Interviewer: The target is a Peptidase A2 domain-containing protein from Candidatus Blackburnbacteria, and the sequence may cover only one domain of it. The binder is a nanobody, and both chains are numbered sequentially as shown.
Target: MNFPYLVLPGGSLTPRPLLPVTYKYKDYTTKDVLALVDSGADYSFASLRMALELGIKLKGKKQIPIRGFSGSVTECFPEQLFIRIAGREVLTTIYFGGPLTHEFIPIIGQETFFDKAKITFERYKQAFSVEWRNKPSKRK
Starting nanobody: QVQLQESGGGLVQAGGSLRLSCVASGRIDSNFVMVWFRQAPGKERKFVAAIYRSDISYAESVKGRFTISRDNAKNTVHLQMNSLKPEDTAVYYCHSLSLKTLDEYWGKGTQVTVSS

The two are predicted to dock like this:
């Protein structure tokens, strides 16, 4: 599957490898949310606002400190949920945290998506491709 | 430790306005996220709006029509609802979350009914 690089509204003019992703937790499924395909991230991240929207229960969850470039630490809350990305549904651990603002773009990191697909980035064409490693699930 | 009491619900015609209030009986400080959810009959509870310090977020379906605000001196959160539609009919719940302790608190809800 081939995808264009996209420019986020109201932000940087730099095109980015963004994919529409839906997040499913129990009986709730989000609308499509543009997420950054980020080979430099170990994990997948989403905003605290999204955790609230999904109805994720935070009481009793393990807080995981995540260190950024500046050395700052953000407490994040892991949860396993299904995501739909590039035409498939994949069980993925998402780390929720950070600010409530719309400007926080979810990240799809190395763990899970990059294990299941060959991803080719051609920044000079402003395009990338996803080739799934295995045949699609019959789920759905 | 924290009890939440919603008020300001009622019956209103489409295009009308309502102002919801949520009063906390315990101290809510700057570490609390204050949230409005709503639940229509037979549907899942849905996010409406949240406020955390200076950060504010709205569900897309209410953006531009609803305004969340917080009065720390009165331990109160408000939801100003303008240009109401029949699809806004739901029980509205106040929710608070401490980012320090992860304690969560829920109000009992207030009914909002928008007639066409």
């Amino acid at each position: 599957m081939n995808f264009p690089y996209l420019v986020l509204p109201g932000g940087s003019l730099t095109p980015r490898p963004l994919l529409p992703v839906t997040y499913k937790y129990k009986d709730y499924t989000t609308k499509d949310v543009l997420a950054l395909v980020d080979s430099g991230a170990d994990y997948s991240f989403a905003s605290l606002r999204m955790a609230l929207e999904l109805g994720i229960k935070l009481k009793g969850k393990k807080q995981i400190p995540i260190r950024g470039f500046s050395g700052s630490v953000t407490e994040c809350f892991p949860e396993q949920l299904f995501i739909r990305i590039a035409g498939r549904e994949v069980l993925t651990t998402i780390y929720f945290g950070g600010p409530l603002t719309h400007e926080f773009i979810p990240i799809i990191g190395q763990e899970t998506f990059f294990d299941k697909a060959k991803i080719t980035f051609e920044r000079y064409k402003q395009a990338f491709s996803v080739e799934w490693r295995n045949k699609p699930s019959k789920r759905k | 430790q924290v009890q939440l009491q919603e008020s300001g619900g009622g019956l209103v015609q489409a295009g009308g306005s309502l102002r919801l209030s949520c009063v906390a009986s315990g101290r809510i400080d700057s570490n609390f996220v204050m949230v409005w959810f709503r639940q229509a009959p037979g549907k899942e509870r849905k996010f409406v709006a949240a406020i955390y310090r200076s950060d504010i977020s709205y569900a897309e379906s209410v953006k531009g029509r609803f305004t969340i605000s917080r009065d720390n001196a009165k331990n109160t959160v408000h939801l100003q609802m303008n240009s109401l539609k029949p699809e806004d009919t739901a029980v509205y719940y106040c929710h608070s979350l401490s980012l320090k302790t992860l304690d969560e608190y829920w109000g009992k809800g207030t009914q909002v009914t928008v007639s066409s």
What does the nanobody sit on?

Designer: A mixed surface. A target helix supplies Arg49, Leu52 and Glu53, a strand supplies Phe77, and loops supply Lys57, Leu58, Lys59, Gln63, Leu100 and Thr101. So there are greasy patches with charges around them. In the starting model, the binder's CDR2 lies near target Leu100, while its CDR3 reaches Leu58, Lys59 and Phe77. Both the interfaces and the shifts in binding are computed: a model predicts each complex and scores it, and nothing here is measured.

Interviewer: Start with Ser57→Phe in CDR2. Is binding to the target diminished?

Designer: Ser57 rests on target Arg49 and Leu100, and its side chain hydrogen-bonds to the backbone of Leu100. As for the outcome: no, binding is predicted to be enhanced, and this becomes the current lead. Phe57 gives up the hydrogen bond but still covers Arg49 and Leu100, in a somewhat shifted pose. The likely reason is that a large aromatic ring buries more greasy surface than a small hydroxyl side chain.

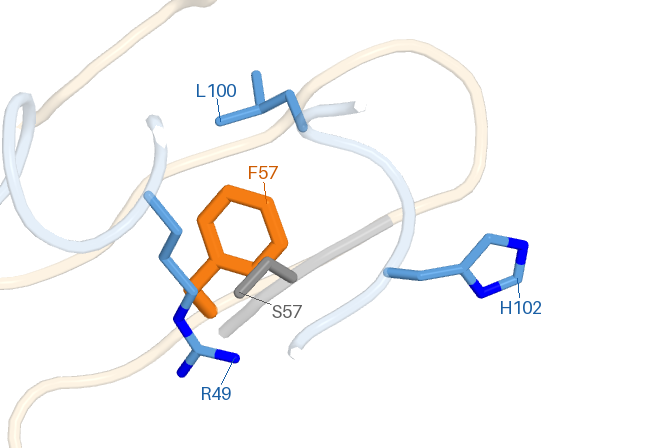
Ser57→Phe in close-up, with the old side chain gray, the new one orange, and target residues Arg49, Leu100 and His102 blue. Dashes in these pictures mark polar contacts in a single prediction; the description keeps to bonds found in a majority of the models.

Interviewer: Next, a triple trial: Tyr58→Phe in CDR2, with His95→Phe and Glu104→Gln in CDR3. Gain, loss, or wash?

Designer: Tyr58 only grazes target Arg49, His95 has no lasting contact, and Glu104 lightly brushes Lys57. The prediction is a gain, so all three are carried forward. Phe95 now sits against Leu52, and the Gln104 side chain hydrogen-bonds to the backbone of Ile56 and Leu58. Phe58 still just grazes Arg49. The new contacts at 95 and 104 may both help, but the substitutions arrive together and the pose shifts again, so none can claim the credit.

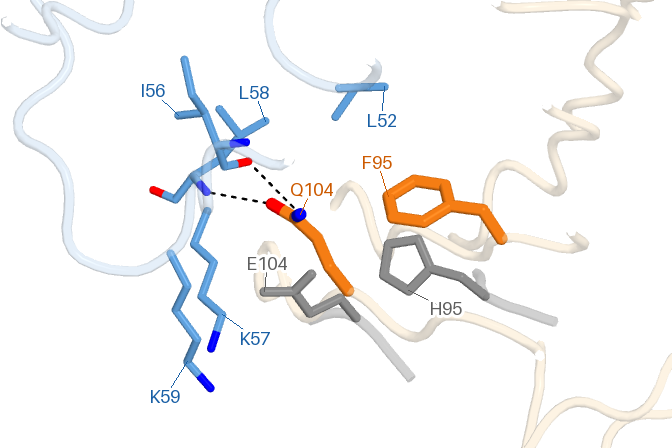
Glu104→Gln and His95→Phe, with target residues Leu52, Ile56, Lys57, Leu58 and Lys59.

Interviewer: Now Leu102→Phe in CDR3. How would you summarise the consequence for binding?

Designer: Leu102 nestles among target Leu58, Lys59 and Phe77. With phenylalanine there, the model expects reduced binding, so the current lead stays. Phe102 keeps Leu58 and Phe77 but trades Lys59 for Gln63. The bulkier ring probably suits this spot less well than leucine's compact, branched side chain.

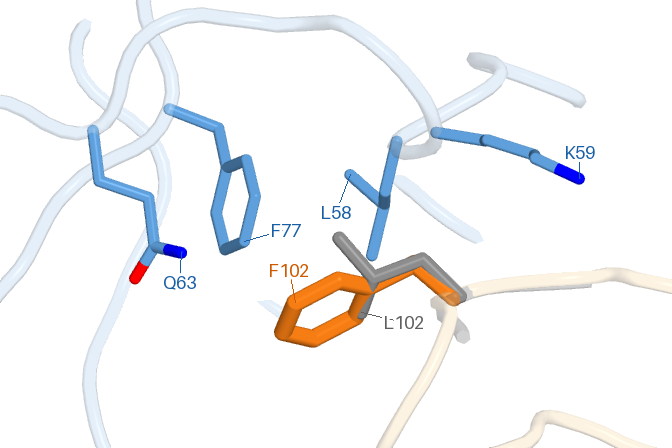
Leu102→Phe, with target residues Leu58, Lys59, Gln63 and Phe77.

Interviewer: Another triple: Val33→Leu in CDR1, Phe57→Trp in CDR2 and Leu102→Val in CDR3. Could that boost binding?

Designer: Val33 skims target Leu100, Phe57 now rests on Thr101, and Leu102 holds the Leu58, Lys59 and Phe77 patch. The answer is no: binding is predicted to fall a long way, and the lead stands. The model doesn't settle on a reliable arrangement, so there are no new contacts to interpret. Valine's shorter side chain may fill the patch at 102 poorly, but the trial can't separate that from the other two changes.

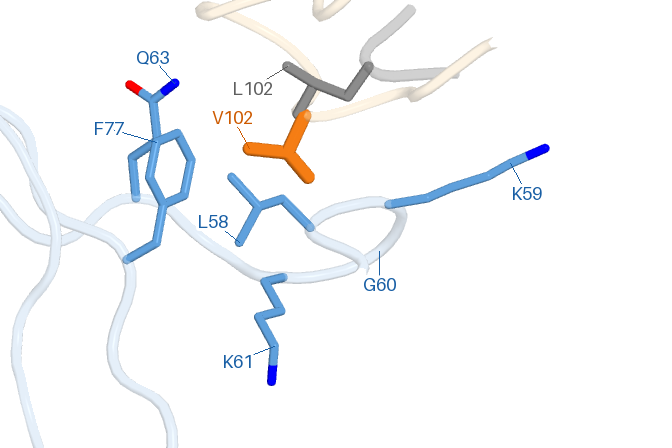
Leu102→Val, with target residues Leu58, Lys59, Gly60, Lys61, Gln63 and Phe77.

Interviewer: Before I put Val33→Ile on the order sheet, does it hurt binding?

Designer: Val33 is the CDR1 residue that skims Leu100. The substitution is predicted to be essentially neutral, and the lead is kept. Ile33 makes firmer contact with Leu100, but elsewhere binder Leu97 loses its contact with target Leu58. One may offset the other.

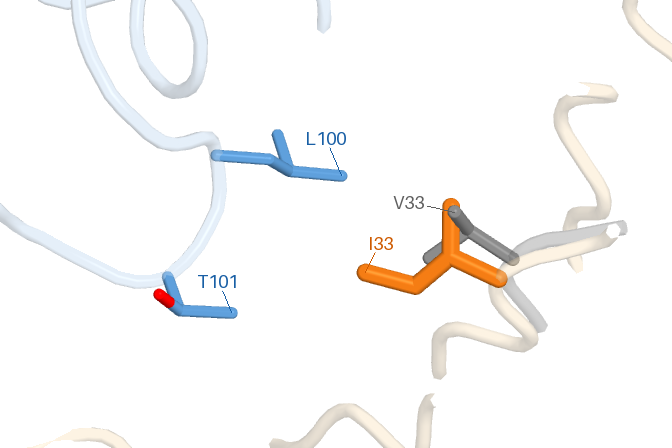
Val33→Ile, with target residues Leu100 and Thr101.

Interviewer: For my report, briefly: what is the expected effect of Leu102→Trp?

Designer: It replaces the same leucine, set against target Leu58, Lys59 and Phe77. It is expected to diminish binding severely, so the lead is unchanged. No dependable pose emerges, which leaves no contacts to compare. Tryptophan is far larger than leucine, and sheer bulk is the plausible problem.

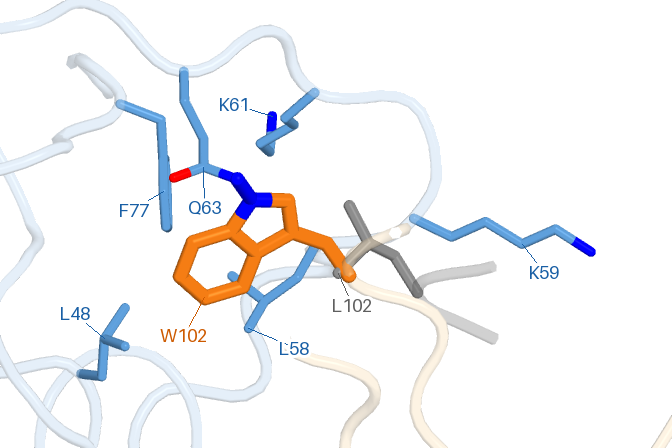
Leu102→Trp, with target residues Leu48, Leu58, Lys59, Lys61, Gln63 and Phe77.

Interviewer: Val35→Ile, in CDR1. Is binding diminished?

Designer: In the current lead, Val35 has no lasting contact with the target, though it touched Leu52 in the starting model. Binding is not diminished; it is predicted to improve, and Ile35 joins the lead. The new side chain lightly touches Leu52 and Leu100. A little extra greasy surface between two target leucines is a reasonable explanation, though the contacts are faint.

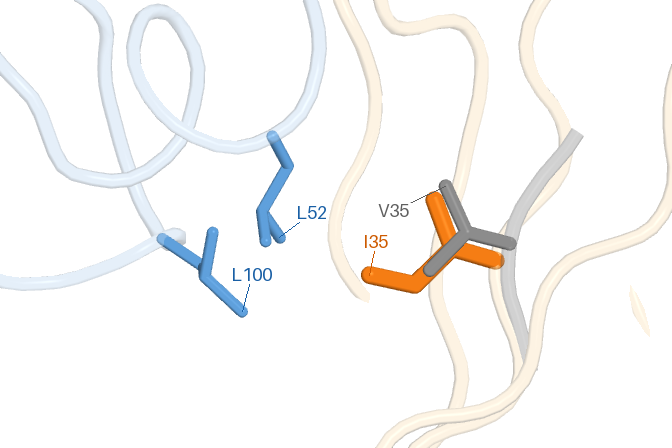
Val35→Ile, with target residues Leu52 and Leu100.

Interviewer: Here is a reversal: Phe57→Ser, restoring the original residue. Gain, loss, or wash?

Designer: Phe57 lies against target Leu100 and Thr101. The model calls it a wash, so the lead keeps its phenylalanine. Ser57 hydrogen-bonds to Arg49 and to the backbone of Thr101, while binder Val33 and Ile35 move onto Leu100. Those polar bonds probably make up for the lost ring. It also means the advantage of Phe57 over serine, clear in the first trial, doesn't show in this later background.

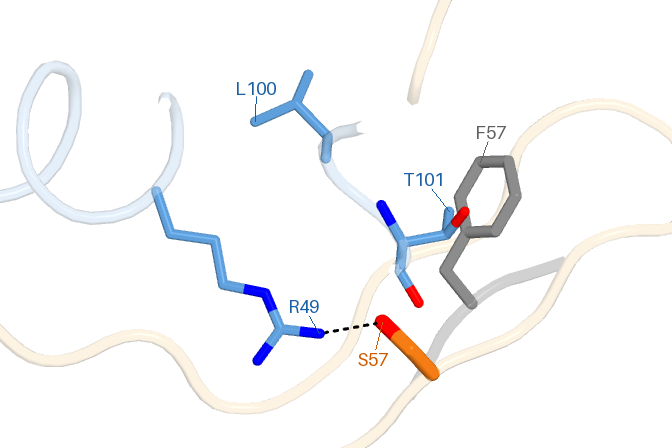
Phe57→Ser, with target residues Arg49, Leu100 and Thr101.

Interviewer: And Phe57→Leu? Summarise the consequence for me.

Designer: The starting point is the same: Phe57 against Leu100 and Thr101. Reduced binding is predicted, and the lead remains. Leu57 touches Thr101, His102 and Glu103 instead, and binder Lys46 loses its salt bridge with target Glu53. Leucine offers neither the broad ring of phenylalanine nor the hydrogen bonds of serine, which may be why it trails both.

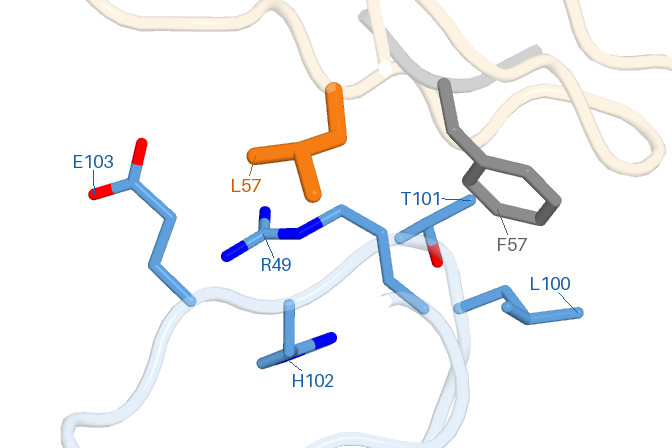
Phe57→Leu, with target residues Arg49, Leu100, Thr101, His102 and Glu103.

Interviewer: Three at once: Phe58→Leu, Phe95→Thr and Leu102→Phe. Could they strengthen the binder's hold?

Designer: Phe58 grazes target Arg49, Phe95 covers Leu52, and Leu102 sits on Leu58, Lys59 and Phe77. Together they are predicted to weaken binding, so none is kept. Leu58 and Thr95 on the binder have no lasting contacts, and Phe102 again swaps Lys59 for Gln63. Losing the aromatic cover over Leu52 could contribute, but Leu102→Phe already scores worse alone, so the shares can't be divided.

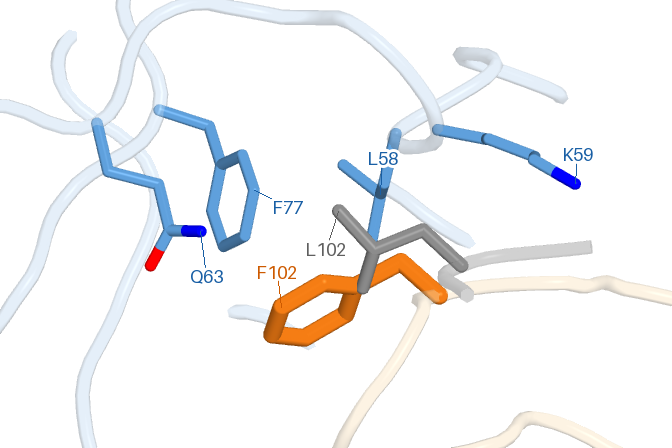
Leu102→Phe from this trial, with target residues Leu58, Lys59, Gln63 and Phe77.

Interviewer: Ile56→Pro, in CDR2. Does that one hurt binding?

Designer: Ile56 has no lasting contact with the target. The substitution is predicted to help, and Pro56 enters the current lead. Yet proline touches nothing either, and Gln104 even loses its packing against Lys57. The contacts don't explain the gain. Proline restricts the backbone, so it may steady the loop, but that is only a guess.

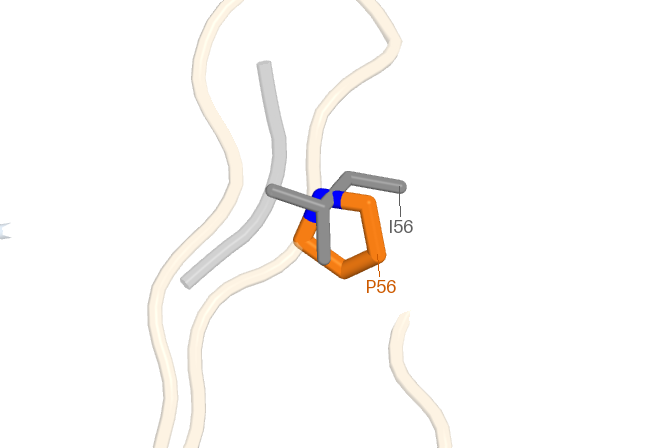
Ile56→Pro, with no target residue close enough to be drawn.

Interviewer: With proline in place, Phe57→Leu comes round again. What is the expected effect?

Designer: Phe57 now rests on Thr101 alone. Binding is expected to drop sharply, more than before, and the lead holds. Leu57 still touches Thr101, while binder Lys46 loses its packing against Glu53. The missing aromatic ring remains the likeliest cause, though the listed contacts hardly account for so large a drop.

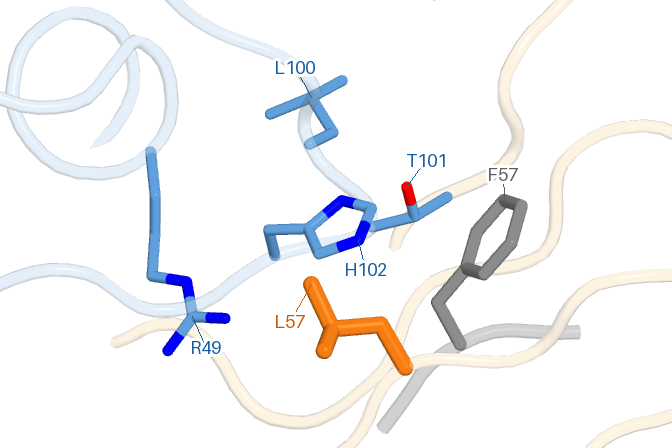
Phe57→Leu in the later lead, with target residues Arg49, Leu100, Thr101 and His102.

Interviewer: Phe58→Ile, Leu97→Met and Leu102→Met together. Is binding diminished?

Designer: Phe58 grazes Arg49, Leu97 sits on target Leu58, and Leu102 covers Leu58, Lys59 and Phe77. Yes, it is predicted to be diminished, and the lead stays put. Ile58 loses its light touch, Met97 adds Leu52, and Met102 keeps all its partners. The contact list therefore doesn't explain the loss, and this trial can't assign it to any one substitution.

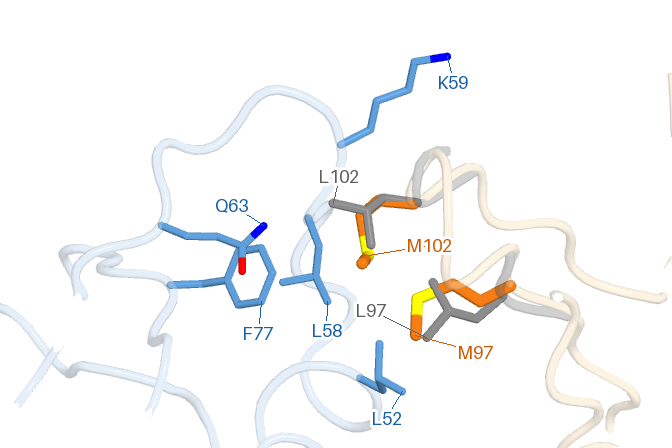
Leu102→Met and Leu97→Met, with target residues Leu52, Leu58, Lys59, Gln63 and Phe77.

Interviewer: Phe58→Ile, Phe95→Arg and Thr101→Leu. Gain, loss, or wash?

Designer: Phe58 grazes Arg49, Phe95 covers Leu52, and the binder's own Thr101 brushes Lys59. A heavy loss is predicted, and the lead is retained. The model gives no trustworthy pose to inspect. Placing a charged arginine where a greasy ring meets Leu52 is a plausible culprit, but the three changes aren't separated.

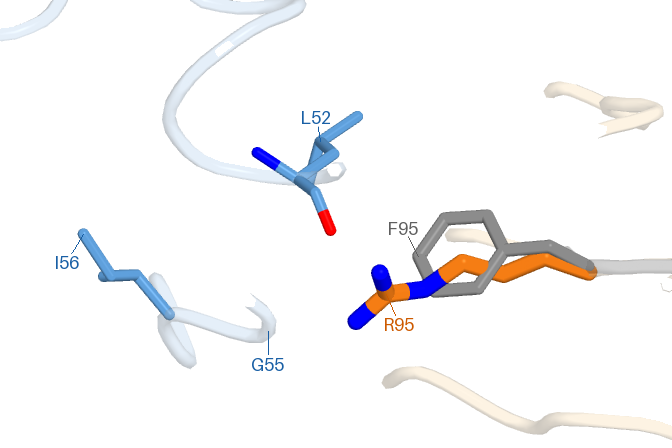
Phe95→Arg, laid onto the earlier design's pose, with target residues Leu52, Gly55 and Ile56.

Interviewer: Val33→Ile again, in the newer lead. What is the consequence this time?

Designer: Val33 now packs firmly against Leu100. Binding is predicted to be unaltered, so valine stays. Ile33 makes the same contact, and the two greasy side chains are similar enough that either seems to serve.

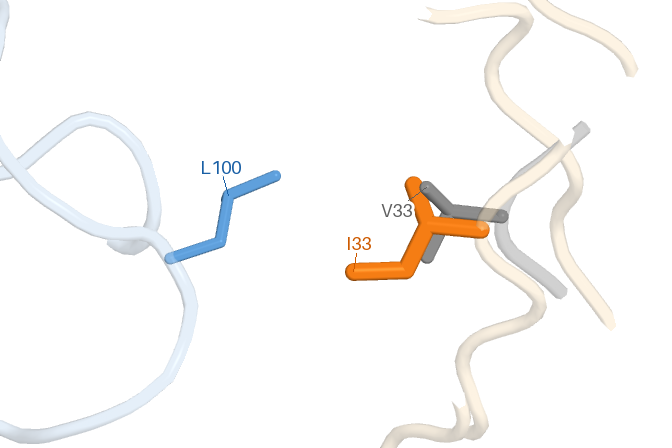
Val33→Ile in the later lead, with target residue Leu100.

Interviewer: Could Ser54→Asp, in CDR2, boost binding?

Designer: Ser54 has no lasting contact with the target. Binding likely stays level, by the model's estimate, and the lead is unchanged. Asp54 makes no lasting contact either, so the added negative charge probably has little nearby to act on.

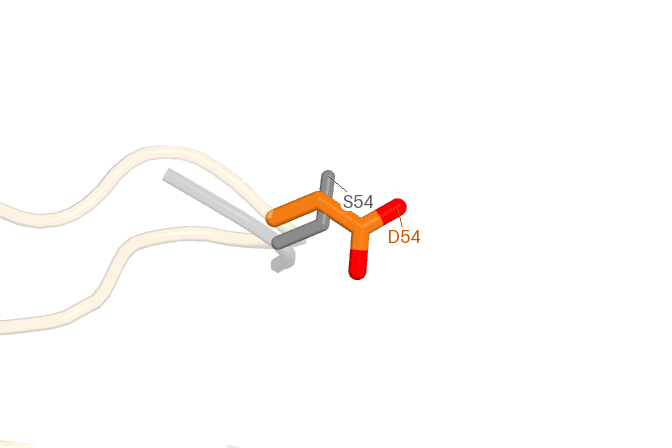
Ser54→Asp, with no target residue close enough to be drawn.

Interviewer: Does Asp103→Trp, in CDR3, hurt binding?

Designer: Asp103 packs against target Lys59 and forms a salt bridge with it. Yes, binding is predicted to suffer badly, and aspartate stays. No reliable pose is left to read. Tryptophan can't replace the negative charge that pairs with Lys59, and that is the simplest explanation.

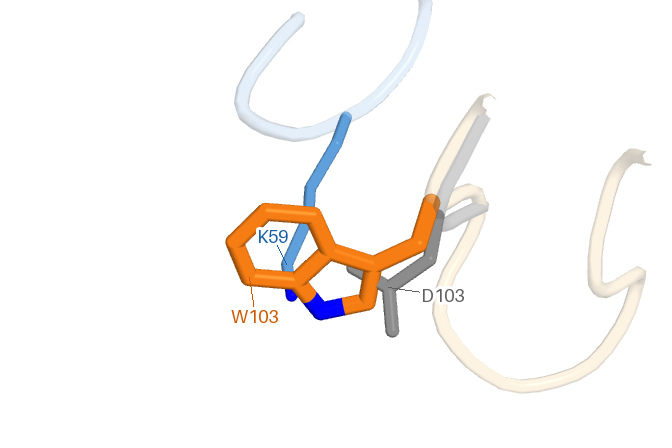
Asp103→Trp, laid onto the earlier design's pose, with target residue Lys59.

Interviewer: And the expected effect of Leu102→Met on its own?

Designer: Leu102 is still lodged against Leu58, Lys59 and Phe77. The substitution is expected to diminish binding, and leucine is kept. Met102 reaches the same three residues, so contacts alone don't explain it. Methionine's unbranched, more flexible side chain may simply settle less well there.

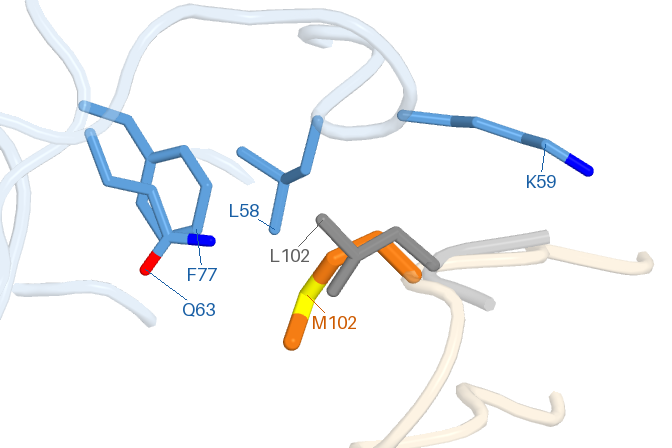
Leu102→Met, with target residues Leu58, Lys59, Gln63 and Phe77.

Interviewer: So which design finishes as the overall best?

Designer: The lead carrying Phe57, Phe58, Phe95, Gln104, Ile35 and Pro56. It is predicted to bind far better than the starting nanobody, though whether it truly binds is unknown.
Final nanobody: QVQLQESGGGLVQAGGSLRLSCVASGRIDSNFVMIWFRQAPGKERKFVAAIYRSDPFFAESVKGRFTISRDNAKNTVHLQMNSLKPEDTAVYYCFSLSLKTLDQYWGKGTQVTVSS

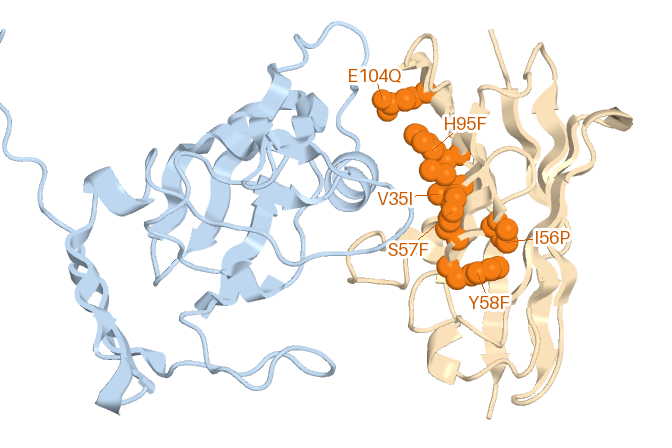
The whole final complex, with the target pale blue, the binder pale orange, and the side chains that differ from the start shown as orange spheres.

Interviewer: What does this target want from a binder?

Designer: The predictions favor a greasy core with a few well-placed polar partners. At 102, keep leucine against Leu58, Lys59 and Phe77: phenylalanine, methionine and tryptophan each score worse alone, and valine appears only in a losing combination. At 103, keep a negative charge for Lys59. At 57, use phenylalanine, with serine a possible alternative, and avoid leucine.

Interviewer: And the less certain positions?

Designer: An aromatic at 95 to cover Leu52 and glutamine at 104 to bond with the loop backbone both look sensible, but they arrived together with Phe58. Threonine or arginine at 95, and leucine or isoleucine at 58, appear only in losing combinations. At 33, valine and isoleucine are interchangeable, and at 35 isoleucine is favored over valine. Proline at 56 helps for reasons the contacts don't show. In the framework, Lys46 pairs with Glu53 in the final model, a contact worth preserving though no trial changes that residue. Above all, the predictions advise against forcing bulk into the 102 site or giving up the charge at 103.